Target, a putative bacterial pterin-4-alpha-carbinolamine dehydratase: MDHPLKKEELNDAVKILPGWDYLEGRLCSEFQFKNFVQAFSFMTAVALEAEKMNHHPDWSNSFNVVRINLVSHDSDCVTDKDILLARKIQQLATVYQD

Starting antibody Fv, numbered sequentially along each chain: VH: EVQLVESGGGLVQPKGSLKLSCAASGFTLSHYIMNWVRQAPGKGLEWVARIYRKSNNYVTYYADSVKDRFTISRDDSQSMLYLQMNNLKTEDTAMYYCVRWSWAYWGQGTSVTVSS VL: DIQMTQSPASLSASVGETVTITCRASGNVNDELAWFQQKQGKSPQLLVYNAKYLRDGVPSRFSGSGSGTQYSLKINSLQPEDFGSYYCQHTHIPPYTFGGGTKLEIK

Predicted structure:
């Protein structure tokens, strides 16, 4: 079982996650790319990392926009796995948004 | 504490111009997509404009009602969001709100009245 | 553009009653729908995001539901502080249109 984060821990984690909001039980962000190819490439990279972690996002894509919502469904809250995946997503976004 | 404070509203004549400002504090503005929303007196809410981050080349979107007349912009170094309003019409009379991308954080608004 | 049709436009109810406000989208918004409360003279306050998730601090007597093009906000056991205006908004693709609003008056 992953570790659910207390409110103070969540506030601290969000301060170092560019562009993420914590909305009761979910970490949320949105990414825009130049075109669909870049958006899909980003999602492919995220999917591979998510599978490696065995921890998957709730997300959607419309053309060049990707919206990502992270939660640990077993506990219906944000855990340390959600924070770790969000940090990896930010790293990948930097690569694919240039 | 996340804070958004709008300013620059006032009385202006039709076809005039006005520039609204939103001062952001308690967070790093450059990390966030930002919006303007307005509300005419006694009426509902209307989304006006959205601006993306530097990594998205500050791409913008506008409601049809303001397209080509309004320009949303930002100065991340000063933590400021702007709305340049040109060729104003009486139907632009409203309270204007600065809103962070997730819709969870709103300023208190600045009032714009367009009247002869 | 996706239009939001909100009903009813106004509603009177007593403290302790349960009310439901509805929004219909002219196209699928994929659960990307928000509900706001606005007290007179104040900025709107987010209550519900992504159709069903309550914002931190919102009382559990509020609940959102729906999918596709049909969405509802339910307020159980109305309290005096619940009167005001309520708006839905889709957050799917621009323009991010709002419903026409519902004025909730407590008898």
């Amino acid at each position: 079982m992953d570790h659910p984060l207390k409110k103070e821990e969540l506030n601290d984690a969000v301060k170092i996650l560019p562009g993420w909001d914590y909305l009761e039980g979910r970490l949320c962000s949105e990414f825009q790319f130049k075109n669909f190819v870049q958006a899909f490439s980003f999602m492919t990279a995220v999917a591979l990392e998510a599978e490696k972690m065995n921890h998957h996002p709730d997300w959607s894509n419309s053309f060049n926009v990707v919206r990502i919502n992270l939660v640990s469904h077993d506990s219906d809250c944000v855990t340390d796995k959600d924070i770790l995946l969000a940090r990896k997503i930010q790293q990948l976004a930097t690569v694919y948004q240039d | 504490e996340v804070q958004l404070v709008e300013s620059g509203g006032g009385l202006v004549q039709p076809k005039g111009s006005l520039k609204l400002s939103c001062a952001a504090s308690g967070f790093t503005l450059s990390h966030y997509i930002m919006n303007w929303v307005r509300q005419a007196p006694g009426k509902g809410l209307e989304w006006v404009a959205r601006i993306y981050r530097k990594s998205n080349n500050y791409v913008t979107y506008y409601a049809d009602s303001v397209k080509d007349r309004f320009t949303i912009s930002r100065d991340d170094s000063q933590s400021m969001l702007y709305l340049q309003m040109n060729n104003l019409k009486t139907e632009d009379t409203a309270m204007y709100y600065c809103v962070r991308w997730s819709w969870a954080y709103w300023g208190q608004g600045t009032s714009v009245t367009v009247s002869s | 553009d996706i239009q939001m049709t909100q009903s009813p436009a106004s509603l009177s109810a007593s403290v302790g009653e349960t009310v439901t406000i509805t929004c219909r989208a002219s196209g699928n918004v994929n659960d990307e729908l928000a509900w706001f409360q606005q007290k007179q003279g104040k900025s709107p306050q987010l209550l519900v995001y992504n159709a069903k998730y309550l914002r931190d601090g919102v009382p559990s007597r509020f609940s959102g539901s729906g999918s596709g093009t049909q969405y509802s906000l339910k307020i159980n056991s109305l309290q005096p502080e619940d009167f005001g205006s309520y708006y839905c908004q889709h957050t799917h693709i621009p323009p991010y249109t709002f419903g026409g609003g519902t004025k909730l008056e407590i008898k």

All structures and binding effects here, however plausible, were computed rather than measured.

## Round 1

The changes were VL D56→H/H92→E/I93→N. VL D56 had salt-bridged target K7 while sitting near the like-charged E24, VL H92 had a backbone hydrogen bond to target R67, and VL I93 grazed target S62. Carrying these, the predicted complex appeared less stable than the reference, the starting design. No reliable pose emerged, though losing the salt bridge may have contributed.

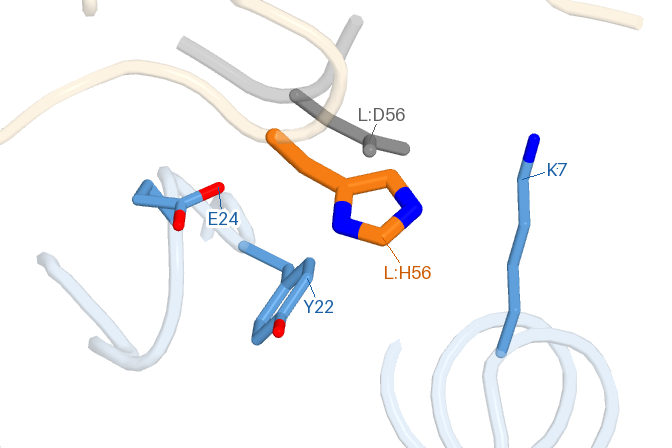
VL D56→H near target K7, Y22 and E24, with the old side chain gray, the new one orange and the target blue. Dashes in these pictures mark polar contacts in a single prediction; a bond that most other predictions lack is treated as absent in the text.

## Round 2

VH S102→T altered a CDR-H3 serine that hydrogen-bonded to and rested against target D21. Computed for this change: weaker binding. Threonine keeps the hydroxyl and adds a methyl, but with the pose uncertain, the contacts offered no explanation.

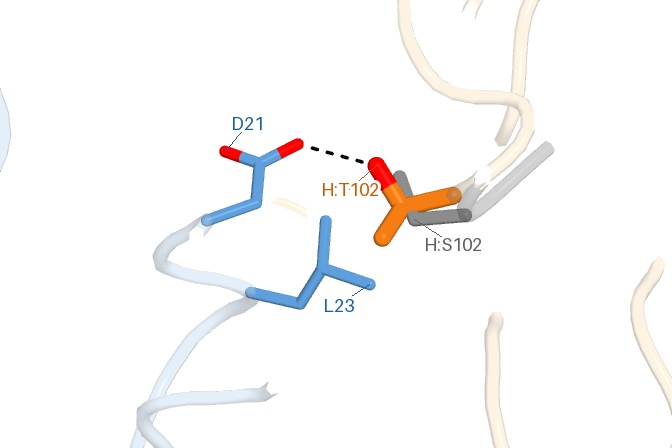
VH S102→T beside target D21 and L23.

## Round 3

VH R53→L/S102→T paired that threonine with replacing an arginine bonded to the target's E30 backbone. Where both were made, predicted affinity slipped. The pose was again unresolved, and the leucine evidently did not rescue the threonine.

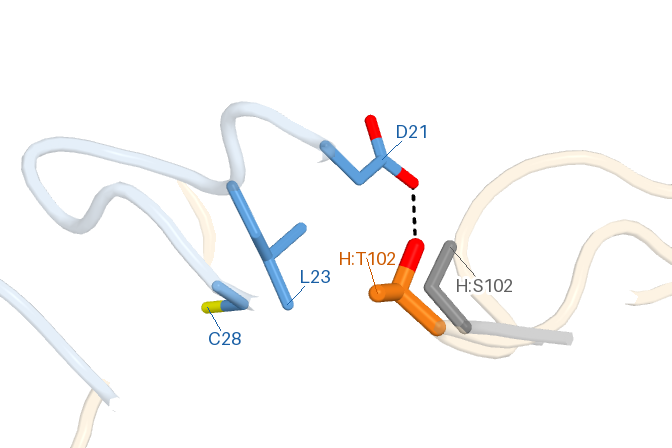
VH S102→T with target D21, L23 and C28.

## Round 4

Next came VH N56→I/S102→H and VL Y49→R/L54→Y. The VH residues had hydrogen-bonded to the target's Q32 backbone and D21, respectively. VL Y49 had bonded to the target's L23 and E24 backbone and lain against L23 and R26, while VL L54 brushed target E24. With these introduced, the model gave looser binding. It settled on no pose; placing arginine near target R26 was one possible liability.

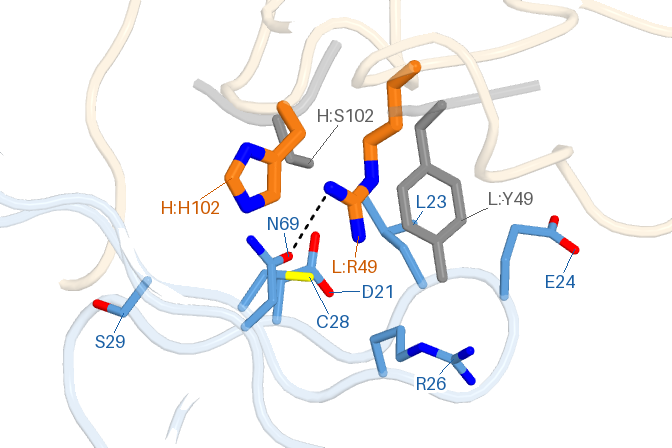
VL Y49→R and VH S102→H among target D21, L23, E24, R26 and C28.

## Round 5

VH Y52→K and VL E32→L/I93→S replaced a tyrosine bonded to target E30, a glutamate engaging target S60 and R67, and the isoleucine near target S62. Here was the deal with this variant: it was predicted to bind worse. Its placement was uncertain, but leucine cannot salt-bridge target R67, a plausible cost.

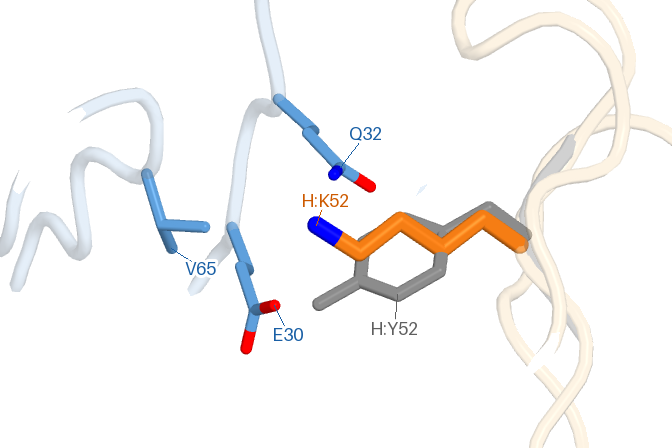
VH Y52→K laid onto the earlier design's pose, with target E30, Q32 and V65.

## Round 6

VL L54→W enlarged a residue that only skimmed target E24. Introducing it brought a predicted decline in binding. With no dependable pose, the cause stayed unclear.

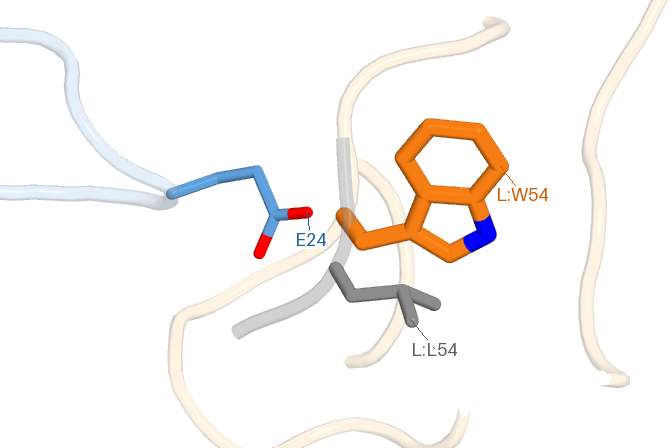
VL L54→W near target E24.

## Round 7

In VH W101→F/S102→T, both original residues had hydrogen-bonded to target D21, and the tryptophan also covered target C28, S29 and E30. Carrying the pair, the modelled complex appeared less stable than the reference. No clear pose resulted. Phenylalanine lacks the indole's hydrogen-bond donor, but the threonine had already hurt alone.

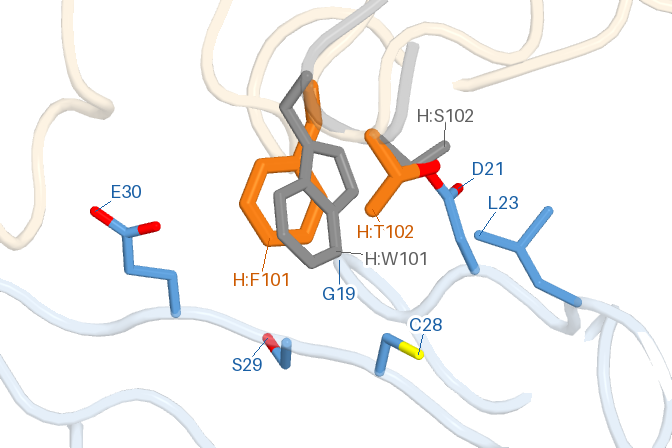
VH W101→F/S102→T with target D21, L23, C28, S29 and E30.

## Round 8

This round combined VH R53→L/V59→S and VL Y53→I/L54→W. VH R53 had bonded to the target's E30 backbone and VL Y53 to target R26; VH V59 and VL L54 lightly touched target Q32 and E24, respectively. Computed for the set: tighter binding, making it the reference.

VH S59 now hydrogen-bonded to target Q32, and VL I53 nestled against target L23, R26 and N69. VH L53 had no lasting contact, and VL W54 stayed peripheral. VL Y49 traded its backbone bonds for packing on target C28. A small polar partner for the glutamine and nonpolar contact around target L23 probably helped, though neither was isolated.

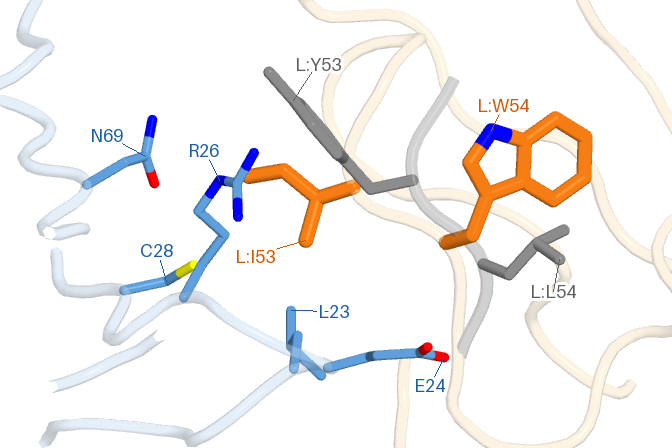
VL Y53→I/L54→W with target L23, E24, R26, C28 and N69.

## Round 9

VH Y52→L and VL Y49→D/H92→Q replaced the tyrosine bonded to target E30, the tyrosine covering target L23 and C28, and a histidine now only grazing target S62 and R67. Where these were made, predicted affinity fell sharply. There was no trustworthy pose, but losing a hydrogen-bond donor and putting charge against a nonpolar patch were likely penalties.

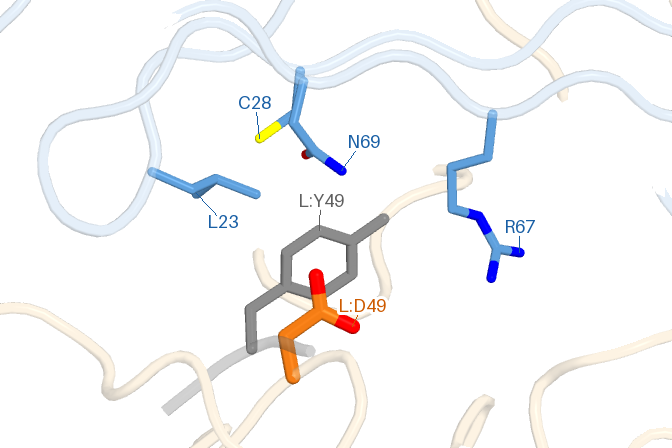
VL Y49→D with target L23, C28, R67 and N69.

## Round 10

The changes were VH Y52→Q/W101→R and VL T91→S/Y96→L. VH Y52 had bonded to target E30, and VH W101 to target G19 and D21 while covering C28 through E30. VL T91 had a backbone bond to target R67, and VL Y96 brushed target E30 and R67. With these introduced, the model showed much looser binding. The pose was undetermined; stripping out aromatic rings may have removed packing that flexible or smaller side chains could not replace.

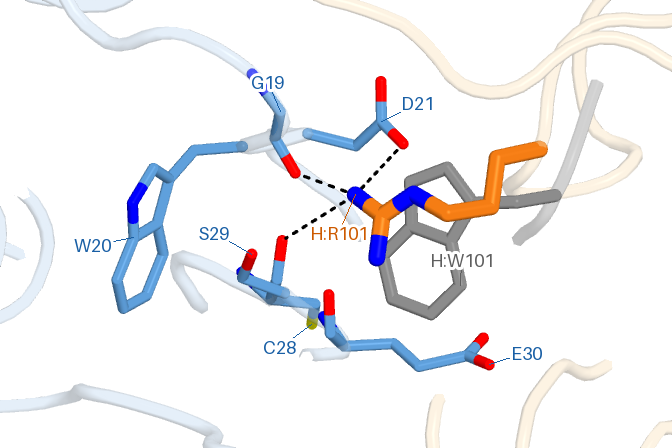
VH W101→R with target G19, D21, C28, S29 and E30.

## Round 11

VH Y52→H alone replaced the ring that bonded to target E30 and leaned on Q32. The deal with this variant was better predicted binding, so it became the reference.

The histidine bonded to the target's E30 backbone, and the pose shifted. VH R50 gained a hydrogen bond to target Q32, VH L53 reached target P18, and VH Y32 moved from target G19 and W20 to D21. The smaller polar ring may have let the binder reseat.

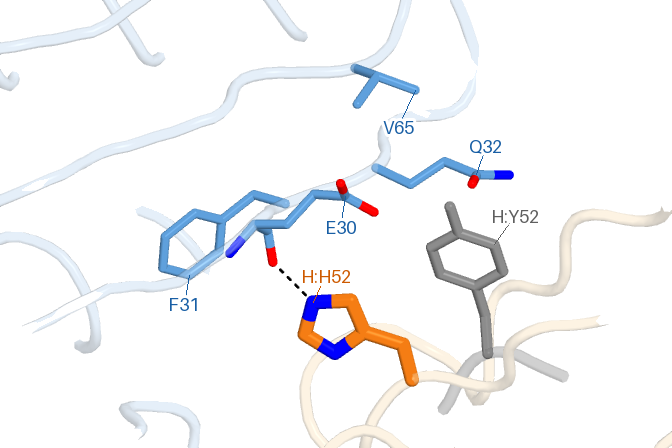
VH Y52→H with target E30, F31, Q32 and V65.

## Round 12

VH W101→F/S102→T returned on the updated reference, where the tryptophan contacted target D21, C28 through E30, and R67 without hydrogen bonding, and the serine bonded to target D21. Introducing the pair gave a predicted improvement in binding, and it was kept.

VH F101 still covered target C28 through E30, while VH T102 retained the bonds to target D21 and added packing on L23 and C28. VH H52 switched to the target's E30 side chain. The contrast with round 7 suggested that context mattered: the indole no longer had a hydrogen bond to lose.

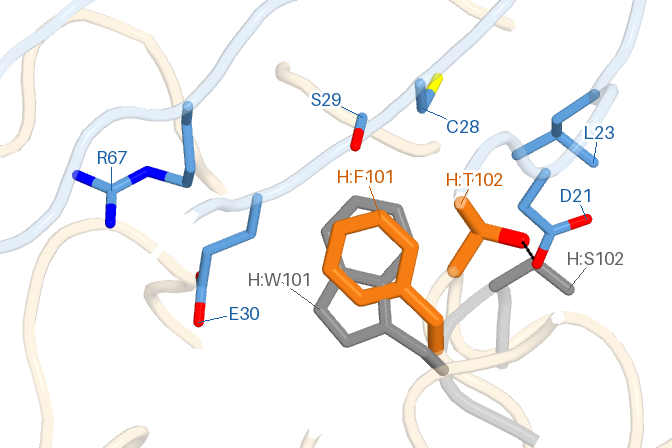
VH W101→F/S102→T with target D21, L23, C28, S29, E30 and R67.

## Round 13

This round made VH H52→Y/N56→Y/S59→K and VL R55→V. VH H52 had bonded to target E30, VH N56 to the target's Q32 backbone, and VH S59 now just brushed Q32. VL R55 had salt-bridged target E24 and packed on L23. Carrying these, the predicted complex appeared less stable than the reference.

VH Y52 kept the bond to target E30, VH Y56 bonded to target Q90, and VH K59 to target Q32 and Q97. However, VL V55 lost the salt bridge, and both it and VL I53 left target L23. Those losses may have outweighed the new bonds.

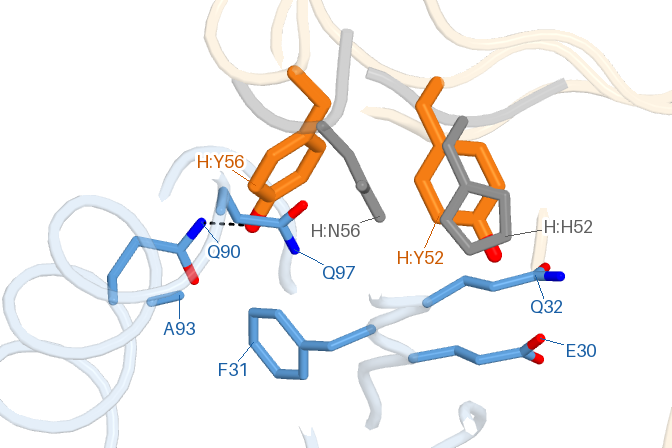
VH N56→Y/H52→Y with target E30, F31, Q32, Q90 and Q97.

## Round 14

VH H52→Y/S55→N and VL I93→S replaced the histidine on target E30 and F31, a serine skimming target Q90 and Q97, and the isoleucine grazing target S62. Computed for this combination: tighter binding, and it became the reference.

VH Y52 bonded to target E30 and packed on E30 and Q32, while VH Y61 gained a bond to target N64. VH N55 and VL S93 remained marginal. Tyrosine may have suited the remodelled interface, but its contribution was not isolated.

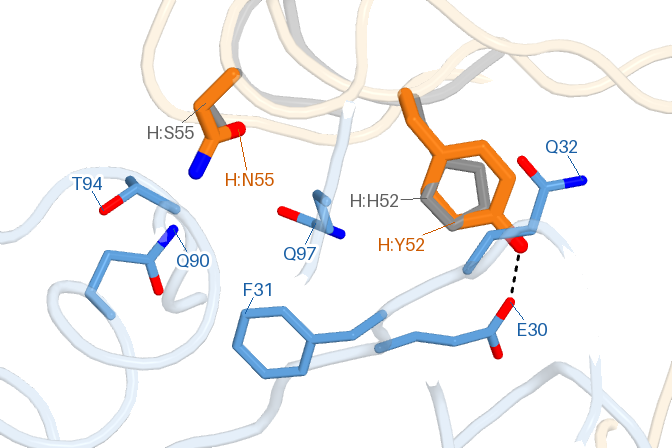
VH H52→Y/S55→N with target E30, Q32, Q90, T94 and Q97.

## Round 15

VH N55→S/T102→S restored the serines, replacing an asparagine loosely near target Q90, T94 and Q97 and the threonine on target D21, L23 and C28. Where these were made, predicted affinity slipped.

VH S102 kept its bonds to target D21, but both it and VL Y49 lost target C28, and VH N56 lost its bond to the target's Q32 backbone. Threonine's methyl plausibly filled useful space in this background, though the accompanying change could also have mattered.

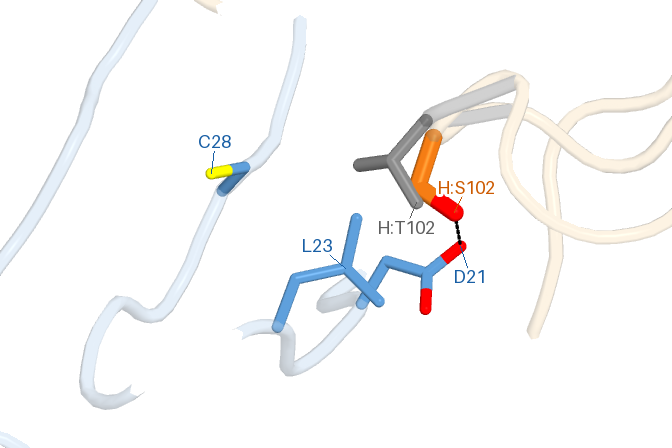
VH T102→S with target D21, L23 and C28.

## What the predictions favor

The best design came from round 14, with a confidently modelled interface and far better predicted binding than the start. It carried VH R53→L/S55→N/V59→S/W101→F/S102→T and VL Y53→I/L54→W/I93→S.

Final sequence: VH: EVQLVESGGGLVQPKGSLKLSCAASGFTLSHYIMNWVRQAPGKGLEWVARIYLKNNNYSTYYADSVKDRFTISRDDSQSMLYLQMNNLKTEDTAMYYCVRFTWAYWGQGTSVTVSS VL: DIQMTQSPASLSASVGETVTITCRASGNVNDELAWFQQKQGKSPQLLVYNAKIWRDGVPSRFSGSGSGTQYSLKINSLQPEDFGSYYCQHTHSPPYTFGGGTKLEIK

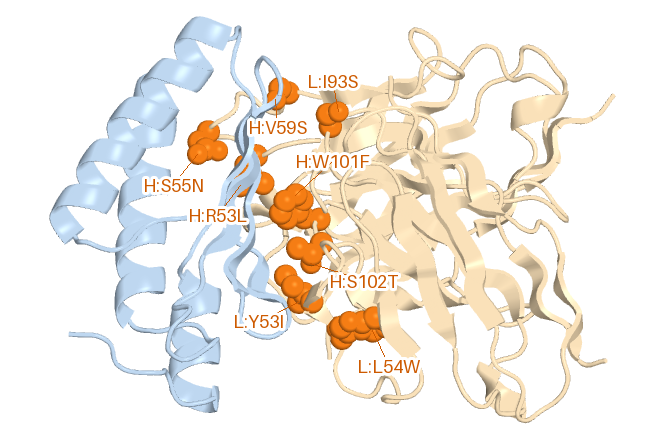
The final complex, with the target pale blue, the binder pale orange and changed side chains as orange spheres.

The predictions favored complementary partners for the target's charges: VH R100 for D21, VH R50 for E30, VL R55 for E24 and VL E32 for R67. Hydrogen bonds surrounded them, from VH T102 to target D21, VH Y52 to target E30, VL H92 to target R67, and VH N56, S59 and Y61 to target Q32. At VH 52, only tyrosine and histidine, both polar rings, appeared in improved designs.

The target's L23 and C28 through E30 stretch favored aromatic and nonpolar cover from VH F101, VL Y49 and VL I53, helped by the methyl of VH T102. Variants that put charge at VL 49 or VH 101, or removed salt bridges, were predicted to bind worse, although always alongside other changes. Avoid those substitutions, and avoid judging a change in only one background, since the same CDR-H3 pair lost before the pose shifted and won afterward.